# Reading a minibinder's interface with an esterase

The target is an esterase, or one domain of it: MQVVQKFLWNDRFVTVAMPVGYDEQNPKPFKTVIVQDGDYIFNKLIEDKPRNIMYVGIEPVDRNREYTPWEEKVDQAHYAGNANQYLDMLEFELIPFLKEHYHIFDEAEYLAIGGGSFGALVSLYALLTRPHLFGSYILMSASMWYPNFLDFIKNSKSIEYPRHIYWYVVSKTG

The starting binder has 77 residues: MKKRKIEKIRDVNGHPVYRLTRDDGSFIYFVVMNTTDVAELDLSLYLSEDIDEEDEEDIYQLVFDIVLEDMEEEDEE

A model of the two together, with the target as the first chain:
Amino acid sequence: MQVVQKFLWNDRFVTVAMPVGYDEQNPKPFKTVIVQDGDYIFNKLIEDKPRNIMYVGIEPVDRNREYTPWEEKVDQAHYAGNANQYLDMLEFELIPFLKEHYHIFDEAEYLAIGGGSFGALVSLYALLTRPHLFGSYILMSASMWYPNFLDFIKNSKSIEYPRHIYWYVVSKTG
Amino acid sequence: MKKRKIEKIRDVNGHPVYRLTRDDGSFIYFVVMNTTDVAELDLSLYLSEDIDEEDEEDIYQLVFDIVLEDMEEEDEE
Repeated sequence: MQVVQKFLWNDRFVTVAMPVGYDEQNPKPFKTVIVQDGDYIFNKLIEDKPRNIMYVGIEPVDRNREYTPWEEKVDQAHYAGNANQYLDMLEFELIPFLKEHYHIFDEAEYLAIGGGSFGALVSLYALLTRPHLFGSYILMSASMWYPNFLDFIKNSKSIEYPRHIYWYVVSKTG
Repeated sequence: MKKRKIEKIRDVNGHPVYRLTRDDGSFIYFVVMNTTDVAELDLSLYLSEDIDEEDEEDIYQLVFDIVLEDMEEEDEE
């Protein structure tokens, strides 16, 4: 079982699951996976299949604001488009905090980001707008319907280093 | 008890598409890419059908587990 800490940070809950064999004094390299929507995506895995990977689950203050790239109104929903500020917080506040207090390795090859639906959307947006930061992206049923997002992808520039992208969809039948 | 059967079913734009068959007979399709060309990420070819999720938590954890296994295997090379 991986050791778990959950705490209030910057007005939202953050859950950190320590890598198996975590040793602050003589750390072996380990990857850190930052996951949107808190810990529910990994909470069973850390009990059943402990790994030498740090999981960081971060809850949003407001998903419709923090996980969307630009302002949109779709039907009755309003999306404020604050993903740039949210990703700035991850890059310039959360990751430095994790480096200082949890001694993570912050080179891109050691950092992954992911999530489901809007959480995958904002994770993909991180690839498109700050490709230097994470080396791997875990995109589960990304909300590709978001207005103008496919055009944004199409017009995006190639990046300097290859990135690993795990893209998933579910189908009940063939 | 997890039952995993993962098969490569085709390539799209040079990237393998895999299919995982779940215990209930449903399928999860996923693509693994290592690329510098982010414009290739027009994955509408993989999402041509409306795909609804059932048992979201269990599905997300299964996919996450598969991805993490792949990440660990890369480090061991």

The binder's third strand pairs with the target strand around Trp167. Its second helix lies across a hydrophobic patch that includes target Leu45, Ile138 and Met140, with Lys49 and Arg51 at the rim. Every structure and binding effect here is a computed estimate, and none has been measured. Each candidate is made from, and compared with, the best design so far, called the template.

## The second helix and the loop before it

Binder Val67 rests against target Ile138 and Tyr166. How does alanine in its place affect the bound state?

The bound state is predicted to be stabilised, and this candidate becomes the template. Alanine keeps both contacts while the binder shifts and its strand pairing rearranges. The smaller side chain may let the helix settle more comfortably.

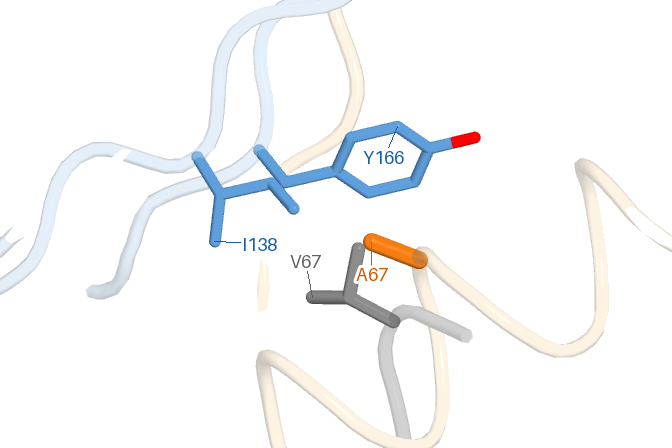
Alanine in place of binder Val67 beside target Ile138 and Tyr166, with the old side chain gray, the new one orange and target residues blue. Dashes in these pictures mark polar contacts in a single prediction; the discussion ignores those that don't recur across predictions.

Binder Ile59 touches target Tyr168, while Phe64 nestles among target Val35, Leu45, Gly114, Ile138 and Met140. With asparagine in place of Ile59 and lysine in place of Phe64, is binding increased, decreased or unchanged?

Greatly decreased, by prediction. The binder shifts, with Asn59 still on Tyr168 and Lys64 now against target Ile41 and Phe42. Trading an aromatic ring for a charge in a greasy pocket is the likely cost, though the swaps are not separated.

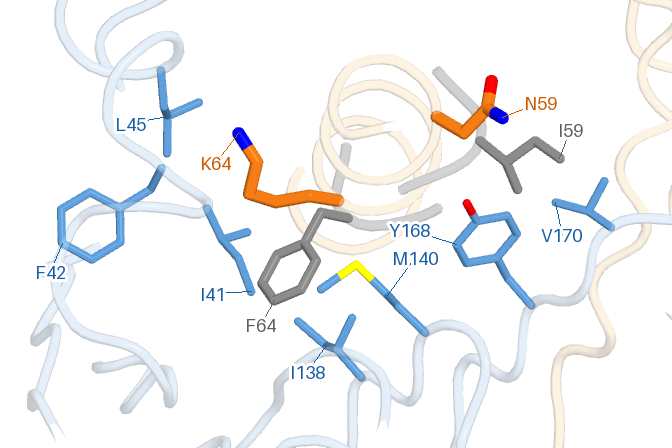
Asparagine at binder position 59 and lysine at 64, with target Ile41, Phe42, Leu45, Ile138, Met140, Tyr168 and Val170.

Binder Asp65 forms a salt bridge with target Arg51. Does binding go down with glycine there and lysine in place of Ile59, the neighbour of target Tyr168?

Yes, it is expected to fall. The binder moves, Lys59 meets target Val170, and the bridge disappears. Glycine also tends to loosen helices, so either swap could be responsible.

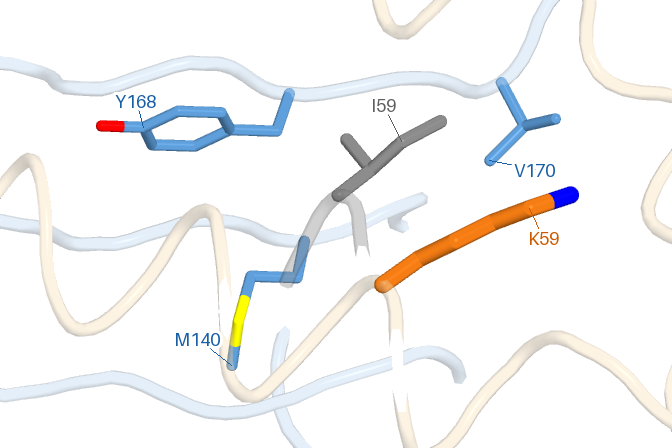
Lysine in place of binder Ile59, with target Met140, Tyr168 and Val170.

Binder Glu49, in a loop, leans on target Lys172. Is lysine in its place a good or a bad idea for binding?

Neither, really: predicted binding holds steady, and the template stays. Lys49 finds no lasting partner on the target, which suggests the original contact contributes little.

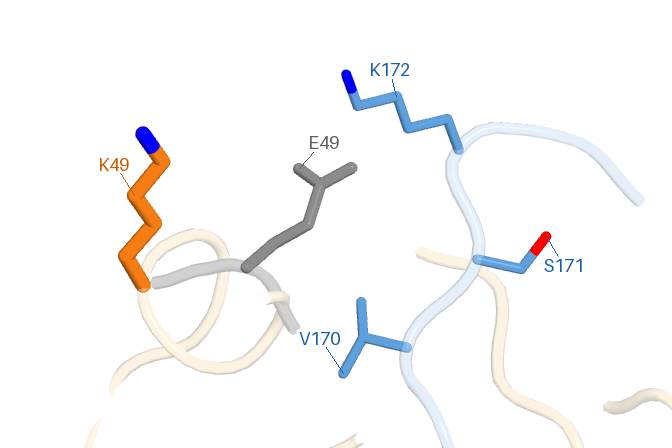
Lysine in place of binder Glu49, with target Val170, Ser171 and Lys172.

## The pairing strand

Binder Tyr29 pairs with target Ser171 and touches Thr173 and Gly174, while binder Thr36 touches target Arg163. Can a candidate with glutamate in place of Tyr29 and serine in place of Thr36 out-bind the template?

Yes, in the model it can, and both swaps are carried forward. Glu29 makes backbone hydrogen bonds with Ser171 and Lys172, Ser36 hydrogen-bonds to Arg163, and binder Phe27 pairs with Gly174. Longer strand pairing may explain the gain, but neither swap can take the credit alone.

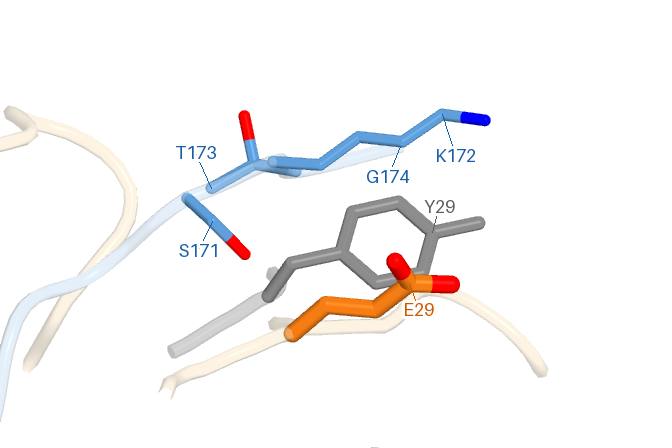
Glutamate in place of binder Tyr29, with target Ser171, Lys172, Thr173 and Gly174.

Binder Glu29 now lies against target Lys172, and binder Asp75 against target Lys31. What are lysine in place of Glu29 and threonine in place of Asp75 likely to do to binding?

Likely nothing, according to the prediction, so neither is kept. Lys29 still pairs with Ser171 and hydrogen-bonds to the Gly174 backbone, while Thr75 only grazes the target. A negative charge at 29 therefore seems dispensable.

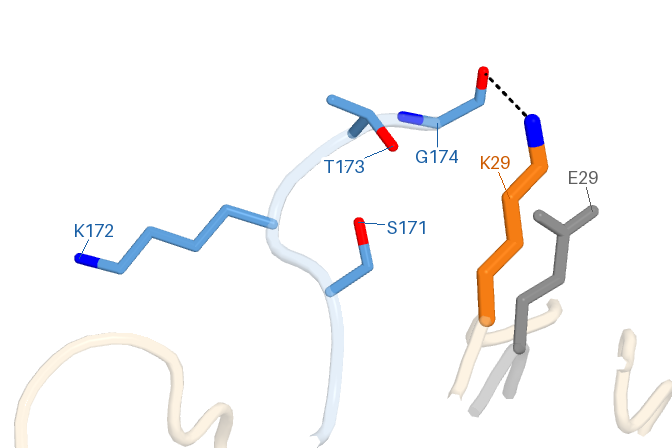
Lysine in place of binder Glu29, with target Ser171, Lys172, Thr173 and Gly174.

## The helices and their surroundings

Binder Gln61 hydrogen-bonds to target Asp48. What impact does alanine in its place have on the bound state?

The modelled bound state is about as stable as before, and the template stands. Alanine merely brushes target Ile41, Lys44 and Leu45. The lost bond is probably worth little, as is common where water can substitute.

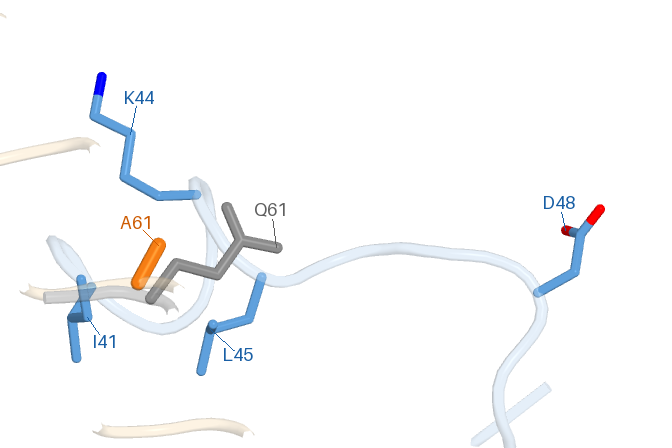
Alanine in place of binder Gln61, with target Ile41, Lys44, Leu45 and Asp48.

Binder Leu41, in the first helix, sits against target Leu124, Leu139 and Trp167, whereas binder Tyr46 has no regular contact. Do glycine in place of Leu41 and phenylalanine in place of Tyr46 increase binding, decrease it or leave it unchanged?

They decrease predicted binding. Phe46 reaches target Trp167, Tyr168 and Val169, but Gly41 loses its hold on the target. The new packing may not make up for the missing leucine.

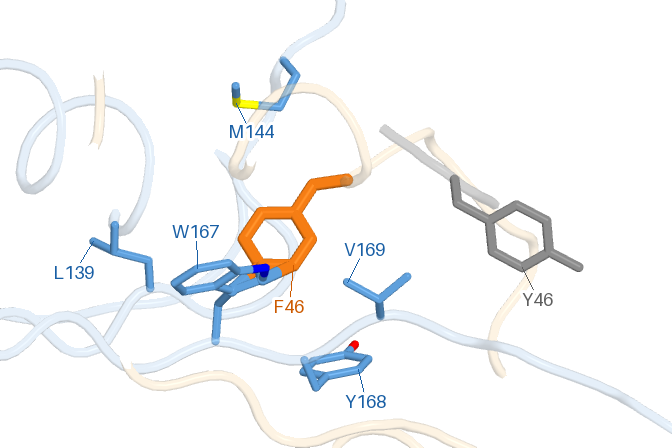
Phenylalanine in place of binder Tyr46, with the old binder laid onto the new pose, near target Leu139, Met144, Trp167, Tyr168 and Val169.

Binder Thr35 pairs with target Ile165 and touches Trp167, and binder Ala67 faces target Ile138 and Tyr166. Does binding drop with aspartate in place of Thr35 and histidine in place of Ala67?

Yes, the prediction drops sharply. Asp35 keeps the pairing and hydrogen-bonds to Trp167, and His67 keeps alanine's neighbours. Crowding at 67 would fit alanine's earlier advantage over valine, although a charge at 35 could also hurt.

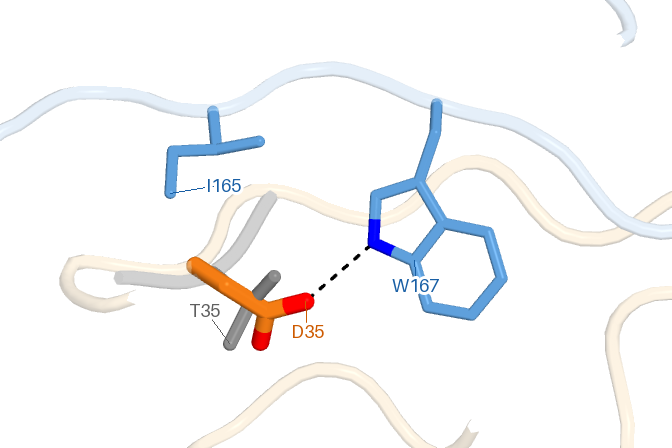
Aspartate in place of binder Thr35, with target Ile165 and Trp167.

Binder Glu40 touches target Trp167, and binder Leu68 contacts target Val33, Arg51 and Ile53. Are tyrosine in place of Glu40 and alanine in place of Leu68 a good or a bad idea?

A good idea: computed affinity rises, and both enter the template. The new tyrosine hardly reaches Trp167 and Ala68 keeps only Arg51, but binder Met71 gains target Val33 and binder Ile66 gains target Tyr166. The helix may sit better with less bulk, though the two swaps are only seen together.

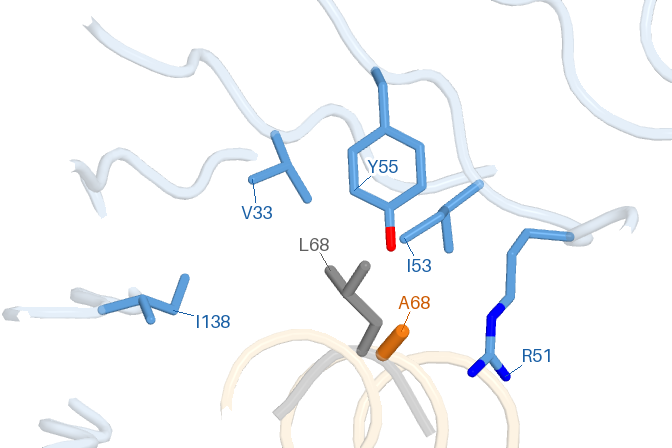
Alanine in place of binder Leu68, with target Val33, Arg51, Ile53, Tyr55 and Ile138.

Binder Asp70 touches and hydrogen-bonds to target Tyr166. Can tryptophan in its place out-bind the template?

No, it is predicted to fall short. Trp70 still meets Tyr166, but the hydrogen bond is gone, as is binder Ile66's contact with that ring. A small polar partner apparently suits this spot better.

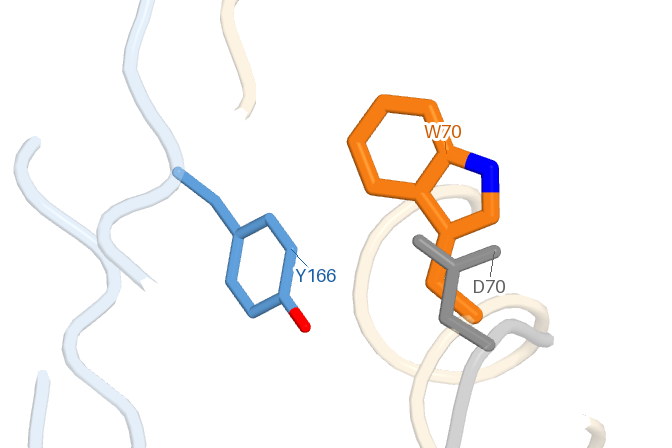
Tryptophan in place of binder Asp70, with target Tyr166.

Binder Leu41 now touches target Leu124 and Trp167. What is phenylalanine in its place likely to do?

Likely diminish binding, the model suggests. The ring keeps both neighbours and adds target Leu139 and Ile165, so the contacts do not explain the loss. With the glycine candidate in mind, leucine's size and shape may simply fit best.

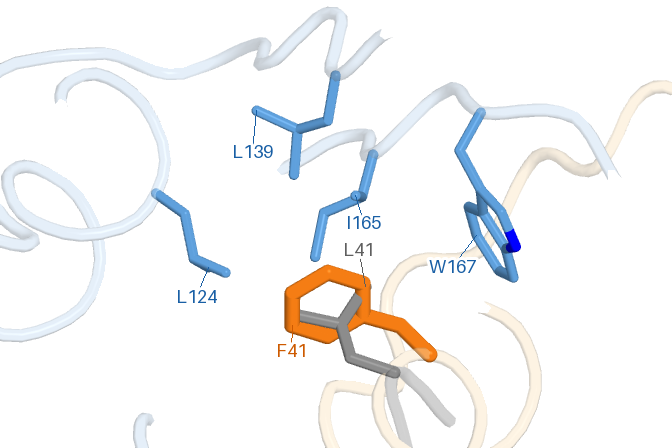
Phenylalanine in place of binder Leu41, with target Leu124, Leu139, Ile165 and Trp167.

Binder Asp37 skims target Ile165, while binder Met71 lies among target Lys31, Val33, Ile53 and Ala112. How do glutamate in place of Asp37 and aspartate in place of Met71 affect the bound state?

It is destabilised in the prediction. Glu37 stays marginal, and Asp71 forms a salt bridge with Lys31 but gives up the three nonpolar neighbours. That trade is the more plausible cause.

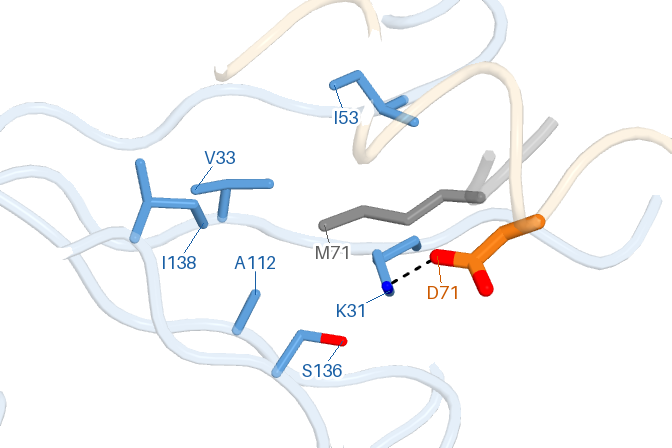
Aspartate in place of binder Met71, with target Lys31, Val33, Ile53, Ala112, Ser136 and Ile138.

## The margins of the site

Binder Phe27 lies on target Lys172, Thr173 and Gly174, pairing with Gly174 through its backbone. With glutamate in its place, is binding increased, decreased or unchanged?

Increased, as modelled, and this candidate becomes the template. Glu27 keeps only the backbone pairing, while binder Ile28 and Asp50 pick up Thr173. A water-friendly side chain may suit this end of the strand better than a ring.

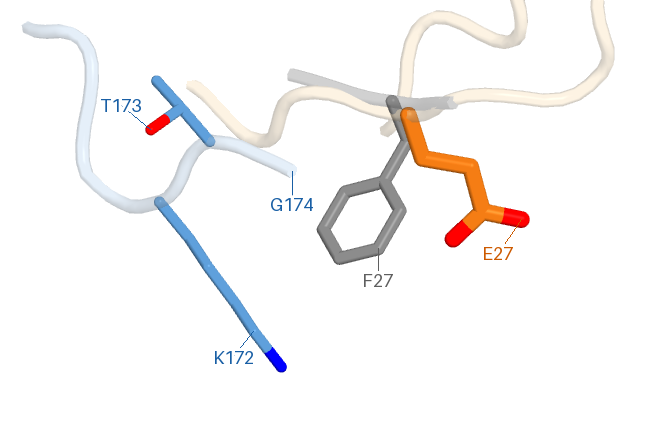
Glutamate in place of binder Phe27, with target Lys172, Thr173 and Gly174.

Binder Ser44 touches target Trp167, and binder Asp55 has no stable target contact. Does binding go down with alanine in place of Ser44 and leucine in place of Asp55?

Yes, predicted binding falls steeply. Ala44 still touches Trp167 and Leu55 stays clear of the target, so the contacts leave a loss this large unexplained.

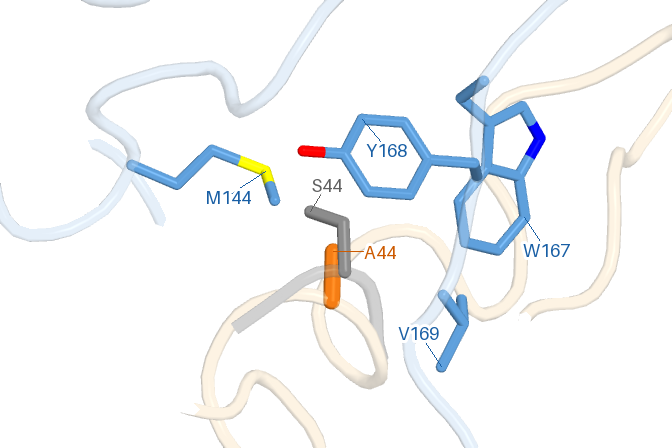
Alanine in place of binder Ser44, with target Met144, Trp167, Tyr168 and Val169.

Binder Asp50 touches target Thr173, and binder Glu69 forms salt bridges with target Lys49 and Arg51. Are alanine in place of Asp50 and leucine in place of Glu69 a good or a bad idea?

A bad idea; expected binding drops a long way. Ala50 loses contact and Leu69 scarcely reaches Arg51. Losing both bridges probably matters, even though binder Asp65 picks up Lys49, but the swap at 50 may contribute too.

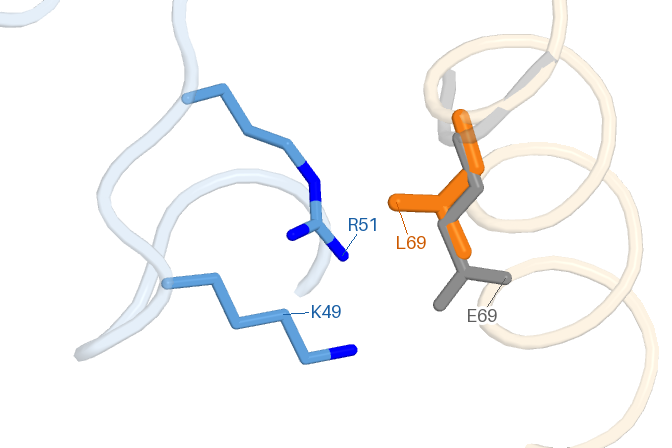
Leucine in place of binder Glu69, with target Lys49 and Arg51.

## What the target asks of a binder

The best design carries Glu27, Glu29, Ser36, Tyr40, Ala67 and Ala68, and is predicted to bind far better than the starting binder: MKKRKIEKIRDVNGHPVYRLTRDDGSEIEFVVMNTSDVAYLDLSLYLSEDIDEEDEEDIYQLVFDIAAEDMEEEDEE

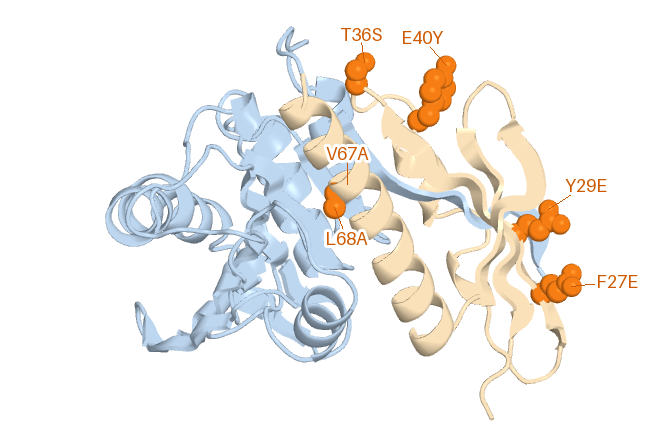
The whole final complex, with the target pale blue, the binder pale orange and side chains that differ from the start as orange spheres.

The predictions favor a binder strand, positions 27 to 35, that pairs with the target backbone from Gly174 to Ile165, with polar side chains at 27 and 29. They favor hydrophobic anchors on the binder: Phe64 in the pocket by target Ile138 and Met140, Met71 against Val33 and Ile53, and Leu41 against Leu124 and Trp167. Alanine suits binder position 67, and probably 68. Acidic binder residues are favored at 65 and 69, facing the target's basic rim, and at 70, beside Tyr166.

The predictions disfavor extra bulk at binder positions 41, 67 and 70. Candidates that put charge at 64 or 71, polar residues at 59, or replacements for Ser44 and Asp55 also fare poorly, though that evidence comes from paired swaps. Binder positions 49 and 61 appear more forgiving.